Engineer: The target is a YbaB/EbfC DNA-binding family protein from Micromonospora.

Target sequence: MATVEVTVRSPDGLVEVVVTAGGRITDVRFLGPLHARNPRDVAGSVQSAVTAAADAAQWAREKLHNETFAAYRPLAGA

Starting nanobody, numbered sequentially: EVQLLESGGGLVQPGGSLRLSCAASGRTGNIWYMGWFRQAPGKGREFVATIEWFDGKTYYGDSVKGRFTISRDNSKNTAYLQMNSLRAEDTAVYYCAAVLFRIKGVDDAGWYQYWGQGTQVTVSS

This is the structural model for those sequences.
Amino acid sequence: MATVEVTVRSPDGLVEVVVTAGGRITDVRFLGPLHARNPRDVAGSVQSAVTAAADAAQWAREKLHNETFAAYRPLAGA
Amino acid sequence: EVQLLESGGGLVQPGGSLRLSCAASGRTGNIWYMGWFRQAPGKGREFVATIEWFDGKTYYGDSVKGRFTISRDNSKNTAYLQMNSLRAEDTAVYYCAAVLFRIKGVDDAGWYQYWGQGTQVTVSS
Repeated sequence: MATVEVTVRSPDGLVEVVVTAGGRITDVRFLGPLHARNPRDVAGSVQSAVTAAADAAQWAREKLHNETFAAYRPLAGA
Repeated sequence: EVQLLESGGGLVQPGGSLRLSCAASGRTGNIWYMGWFRQAPGKGREFVATIEWFDGKTYYGDSVKGRFTISRDNSKNTAYLQMNSLRAEDTAVYYCAAVLFRIKGVDDAGWYQYWGQGTQVTVSS
């Protein structure tokens, strides 16, 4: 329920992050070899994925809230 | 942050073909799905097709399977919808849509974060 998960991927395709709509990161995956990469670039990919995950979690919370709230709340017209 | 620019719409005879393009700009590096929905007058948005950006897996609405083909060019951040065997019922405004995270219901317009301006496709004899 509040544990709906979304997955994001860094722009270079290297890093996936799984996050709940509540904002908890539940998994971080590396999709390619790391040892041949500049550590700064790897760190950048992780940071990009984590930032995108936070944004995705917020979007998911808002979507789920609107669906639940609209169905539950009889007061507002629309 | 992501802007989608659609092109390729127009007027075509039944049985004809059109190709739509959707070019993404801005914060495009995280795109997970990019696809199309369509809306005929007086109706809600109907799922047409979407493509998983990294894997290339495609998904189609039942009404267009076998007639429409979605593809992408990652180097141009652009998706294409080849529409063949067009029918009057395909007449609609076609909206490109994108989402930056994996979703479970790819046919659910409510999950798509970014939307294009829409391009008119009219199939008329």

Analyst: Every structure and binding outcome here is computed rather than measured.

Engineer: In the binder, do lysine in place of Trp111 and tryptophan in place of Gln113 sacrifice binding strength?

Analyst: Yes, predicted strength falls sharply. Trp111 rests on the target's helix at Ala60 and Lys63, and Gln113 at Trp59. The mutant cannot be placed reliably, though a lysine facing target Lys63 plausibly invites repulsion.

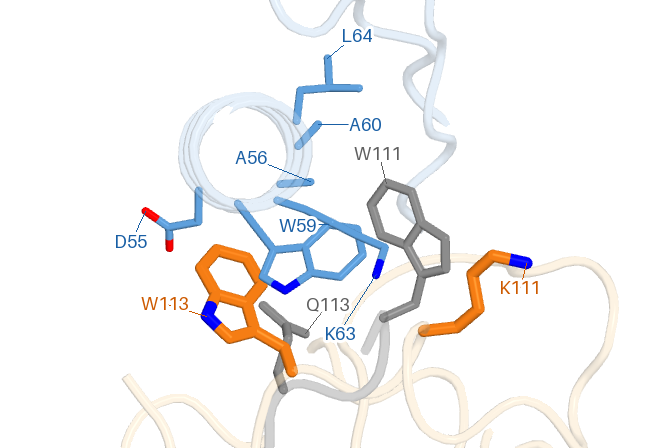
Lysine in place of Trp111 and tryptophan in place of Gln113, with old side chains gray, new ones orange, and target residues, including Trp59 and Lys63, blue. These views use one predicted model apiece and draw its polar contacts as dashes; the text counts only contacts that most of the models share.

Engineer: With isoleucine in place of Trp32 and tyrosine in place of Phe101, how would the binder fare?

Analyst: Likely far worse. Trp32 covers the target strand from Thr7 to Arg9, while Phe101 sits between target Val6, Ala56 and Trp59. No dependable binding arrangement emerges, and neither edit can be blamed alone.

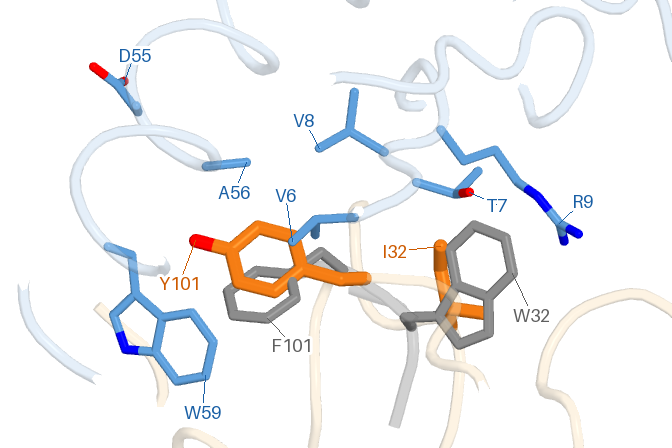
Isoleucine in place of Trp32 and tyrosine in place of Phe101, with target Val6 to Arg9 and Trp59.

Engineer: If it carried isoleucine in place of Phe54 and glutamine in place of Arg102, would binding get stronger?

Analyst: No, it is predicted to weaken. Isoleucine keeps contact with target Arg9 but loses Gly13. Glutamine preserves the backbone hydrogen bond to target Thr7, so the missing ring or charge may be responsible.

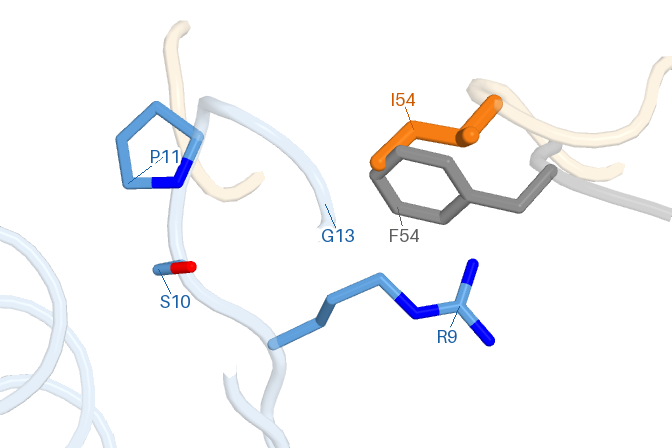
Isoleucine in place of Phe54, with target Arg9 and Gly13.

Engineer: Would methionine in place of Phe101 and threonine in place of Asp108 be expected to raise or lower binding?

Analyst: Lower it, most likely. Methionine reaches the same target residues, though its flexible chain may fit less snugly. Threonine escapes the like charge of target Glu67 but surrenders a salt bridge to Lys63.

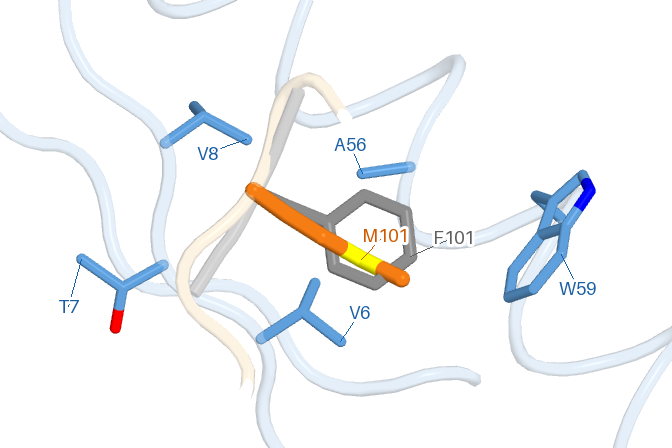
Methionine in place of Phe101, with target Val6, Ala56 and Trp59.

Engineer: Which direction does affinity move with proline in place of Gly29 and tryptophan in place of Phe101?

Analyst: Downward, as modelled. Proline loses glycine's faint contact with target Pro11, while tryptophan additionally reaches target Val8 and Asp55. The larger ring or a stiffened loop could be costly.

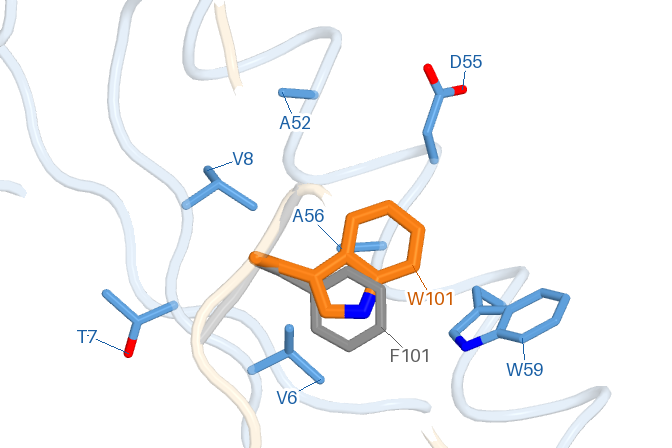
Tryptophan in place of Phe101, with target Val6, Val8, Asp55 and Trp59.

Engineer: Does tryptophan in place of Phe101 sacrifice strength when paired with histidine in place of Tyr112?

Analyst: Yes, predicted strength drops. Histidine only grazes target Trp59, as tyrosine does, and tryptophan again broadens its contacts. Both Trp101 mutants lose, suggesting that touching more residues need not mean fitting better.

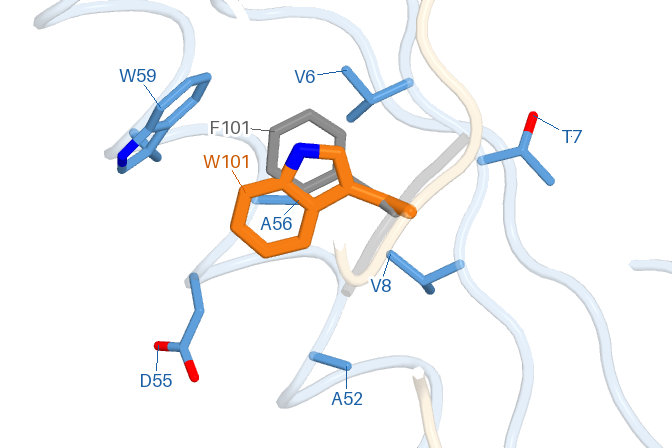
Tryptophan in place of Phe101, with target Val8, Ala56 and Trp59.

Engineer: How would methionine in place of Tyr112 and aspartate in place of Gln113 fare?

Analyst: Likely far worse, with no trustworthy model of the complex. Both original residues meet target Trp59, Gln113 more substantially. A shorter, charged aspartate may suit that ring poorly.

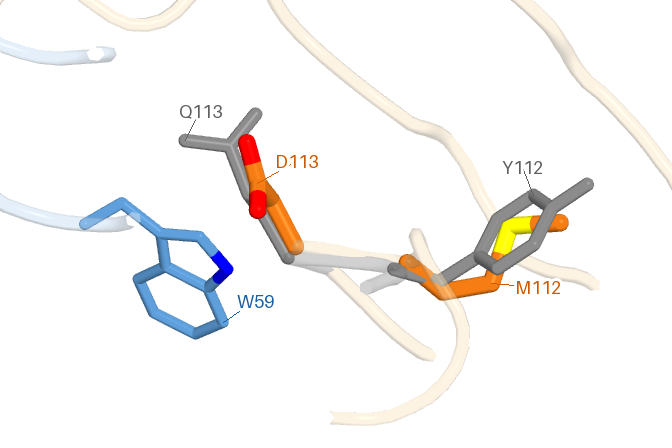
Methionine in place of Tyr112 and aspartate in place of Gln113, overlaid on the earlier pose beside target Trp59.

Engineer: Would tyrosine in place of Phe101 and arginine in place of Gln113 strengthen binding?

Analyst: No, predicted binding weakens greatly. Both positions keep their partners, and tyrosine even adds a hydrogen bond to target Trp59. The contacts don't explain this loss.

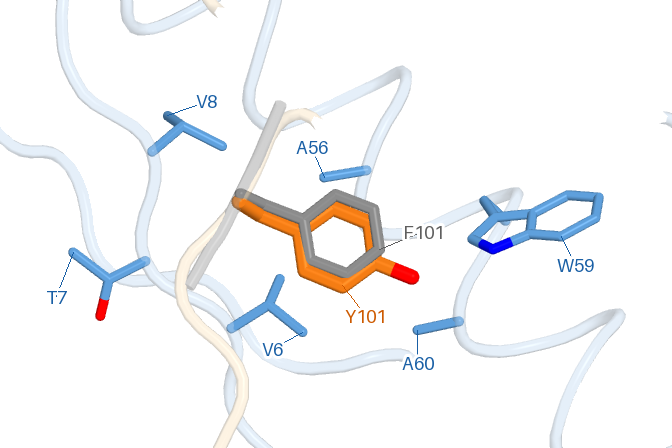
Tyrosine in place of Phe101, with target Val6, Ala56 and Trp59.

Engineer: Should we expect glycine in place of Phe54 and valine in place of Phe101 to raise or lower binding?

Analyst: Lower it steeply, most likely, and the mutant's placement is uncertain. Removing the rings against target Arg9 and Trp59 probably strips away useful packing. The starting design remains the current lead.

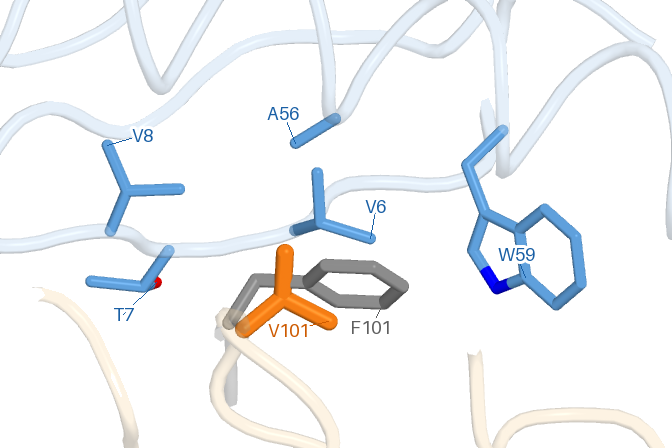
Valine in place of Phe101, with target Val6, Ala56 and Trp59.

Engineer: Which way does affinity go with tryptophan in place of Asn30 and threonine in place of Tyr112?

Analyst: Upward in the prediction, making this the current lead. Asn30 touches target Pro11 and hydrogen-bonds to the Arg9 backbone. Tryptophan trades that bond for broad packing across target Arg9 to Pro11, Ser48, Ala49 and Ala52. Threonine still only brushes target Trp59, so the new packing is a plausible cause, though not isolated. The binder also shifts, and its Asp108 loses both the bridge to target Lys63 and its proximity to Glu67.

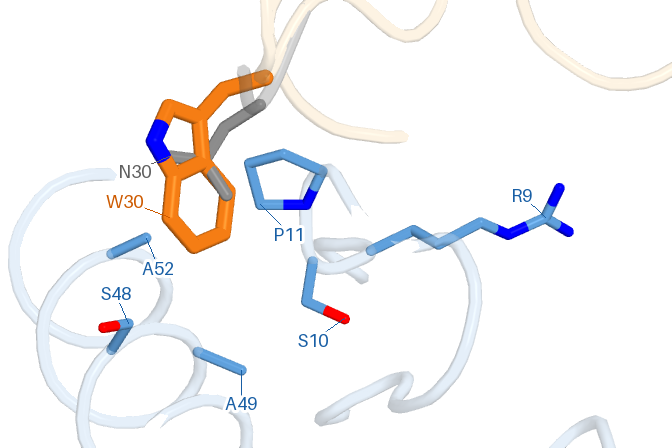
Tryptophan in place of Asn30, with target Arg9 to Pro11, Ser48, Ala49 and Ala52.

Engineer: Do valine in place of Gly29 and glutamate in place of Gly110 sacrifice strength?

Analyst: Yes, the predicted loss is large. Valine merely skims target Arg9, Pro11 and Ala52. Glutamate loses glycine's backbone hydrogen bond to target Lys63 and just grazes Ala78. The binder shifts, gaining packing through Phe101 and Ile103 but pulling Trp111 off target Trp59 and Ala60, which may matter more.

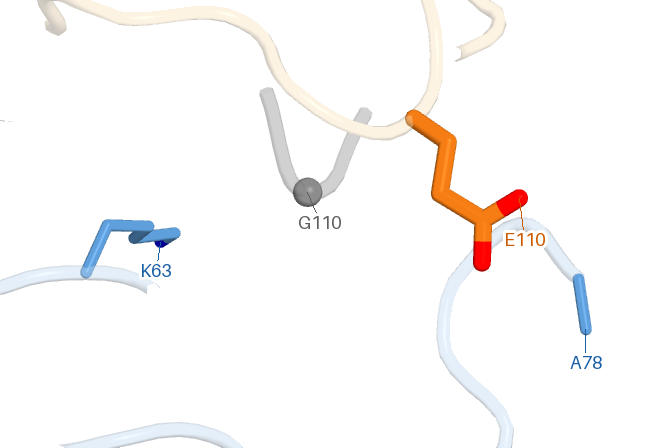
Glutamate in place of Gly110, with target Lys63 and Ala78.

Engineer: How would leucine in place of Phe101 and histidine in place of Thr112 fare against the current lead?

Analyst: Likely on par, so neither is kept. In a shifted pose, leucine holds target Val6 and Ala56 but loses Trp59, which binder position 112 still only skims. A sizeable nonpolar side chain may suffice at 101.

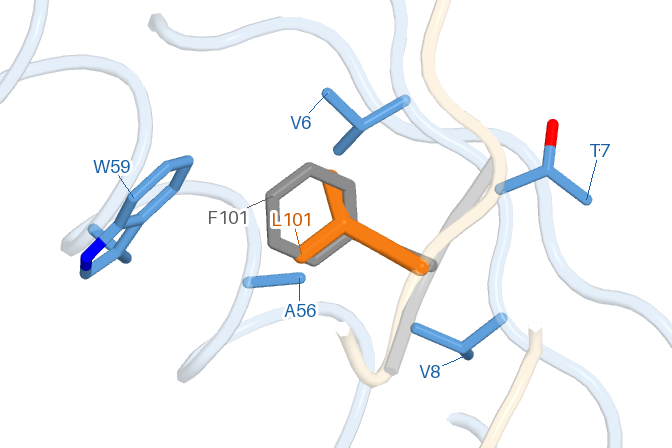
Leucine in place of Phe101, with target Val6, Ala56 and Trp59.

Engineer: If the binder carried glutamate in place of its own Asp55 and asparagine in place of Phe101, would binding strengthen?

Analyst: No, it is expected to weaken severely, with no reliable fit. Binder Asp55 forms a salt bridge with target Arg9. Lengthening it could disturb that pairing, and polar asparagine probably suits Phe101's nonpolar site badly.

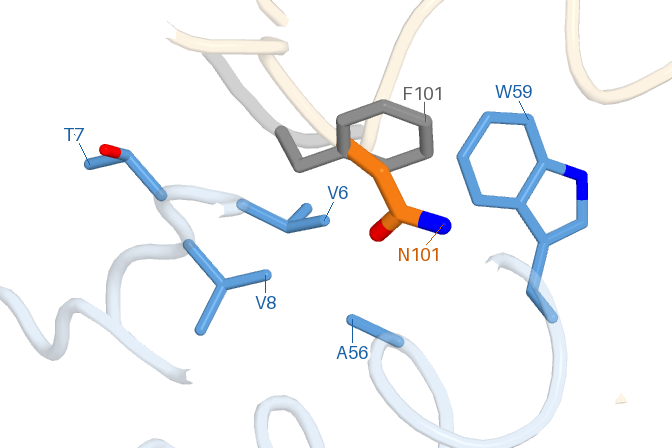
Asparagine in place of Phe101, with target Val6, Ala56 and Trp59.

Engineer: Would arginine in place of Gly105 and glutamate in place of Gly110 be expected to raise or lower binding?

Analyst: Raise it, most likely, and both join the current lead. Position 105, previously unengaged, forms a salt bridge with target Glu67. Glu110 keeps the backbone bond to target Lys63 and adds a salt bridge there. As the binder shifts, Trp111 touches and hydrogen-bonds to target Glu67, though Asp108 nears that like charge again. Glu110 also appears in a heavy loss, so its value seems to depend on the accompanying edit.

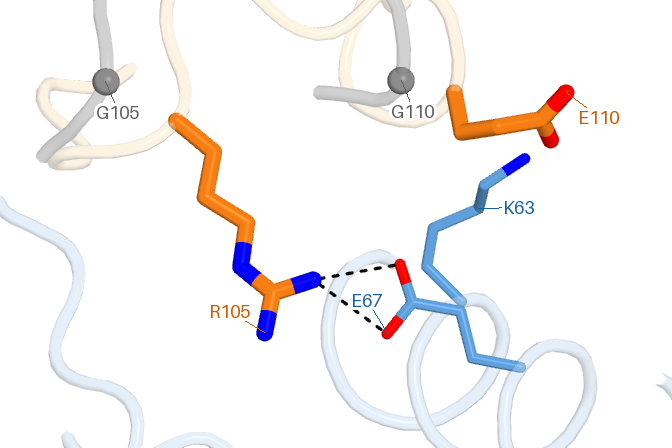
Arginine in place of Gly105 and glutamate in place of Gly110, with target Lys63 and Glu67.

Engineer: Where does affinity move with isoleucine in place of Thr112 and phenylalanine in place of Gln113?

Analyst: Far downward, as computed, leaving the binder's position unresolved. Thr112 brushes target Trp59 and Gln113 lies against it. Greasier side chains might seem suitable there, but their bulk may not fit.

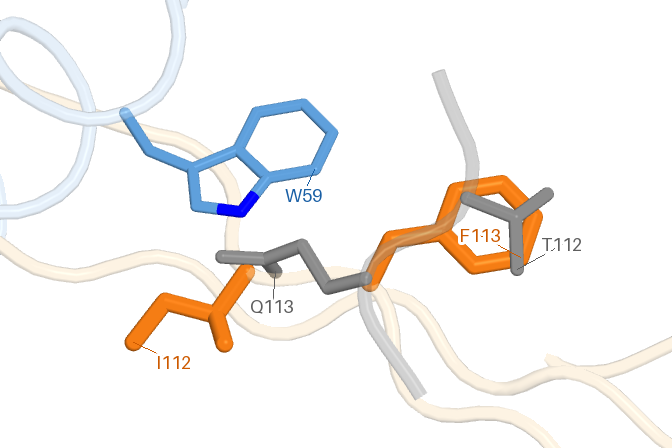
Isoleucine in place of Thr112 and phenylalanine in place of Gln113, overlaid on the earlier pose beside target Trp59.

Engineer: Do threonine in place of Ile103 and arginine in place of Asp107 sacrifice strength?

Analyst: No, predicted strength improves, and both are kept. Threonine gives up packing against target Val4 and Val6, and position 107 has no lasting contact before or after. Glu110 also loses its backbone bond to target Lys63, and Trp111 its packing against target Glu67. The contacts don't explain the gain.

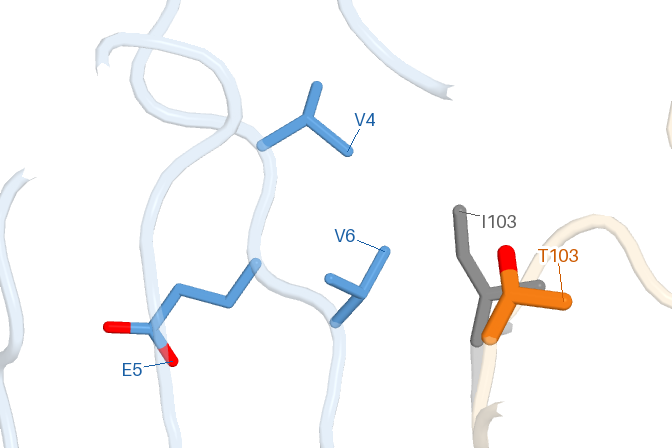
Threonine in place of Ile103, with target Val4, Glu5 and Val6.

Engineer: Were the binder to carry threonine in place of Gly29 and phenylalanine in place of Trp30, how would it fare?

Analyst: Likely worse than the current lead. Threonine settles against target Pro11, and binder Glu110 regains its backbone bond. However, phenylalanine loses target Arg9, Ser10 and Ala49, suggesting this patch favors the larger ring.

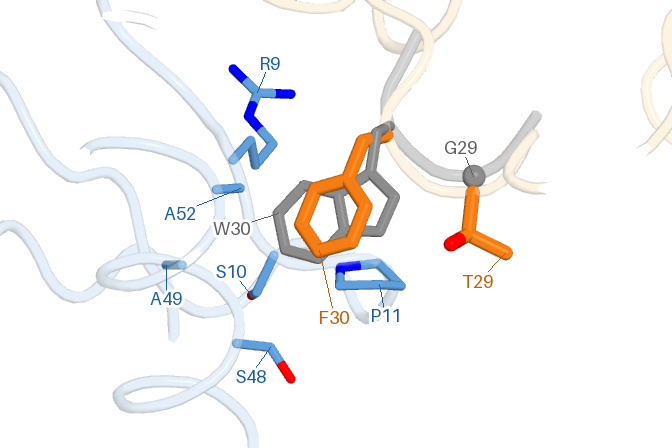
Threonine in place of Gly29 and phenylalanine in place of Trp30, with target Arg9 to Pro11, Ser48, Ala49 and Ala52.

Engineer: Which design comes out best?

Analyst: The one carrying Trp30, Thr103, Arg105, Arg107, Glu110 and Thr112, predicted to bind far better than the start: EVQLLESGGGLVQPGGSLRLSCAASGRTGWIWYMGWFRQAPGKGREFVATIEWFDGKTYYGDSVKGRFTISRDNSKNTAYLQMNSLRAEDTAVYYCAAVLFRTKRVRDAEWTQYWGQGTQVTVSS

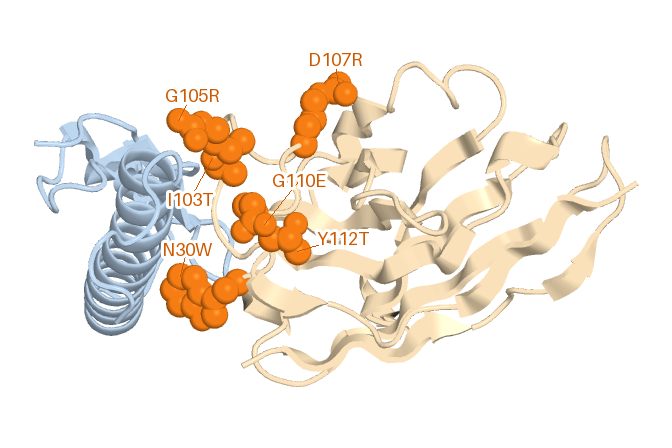
The final complex, with the target pale blue, the binder pale orange and side chains changed from the start as orange spheres.

Engineer: What does this target want from a binder?

Analyst: Around the target's strand, the predictions favor broad rings at binder Trp30, Trp32 and Phe54, an acidic binder Asp55 facing target Arg9, and a backbone hydrogen bond from position 102 to target Thr7. Between strand and helix, they favor phenylalanine at binder position 101, with leucine apparently tolerated. Along the helix, they favor binder Trp111 and Gln113 against target Trp59, and a positive Arg105 opposite target Glu67.

They disfavor polar, small or oversized residues at binder position 101, a smaller ring at 30, and replacing Gly29 or Gln113. Because every mutant pairs two edits, each of these single-position preferences remains an inference.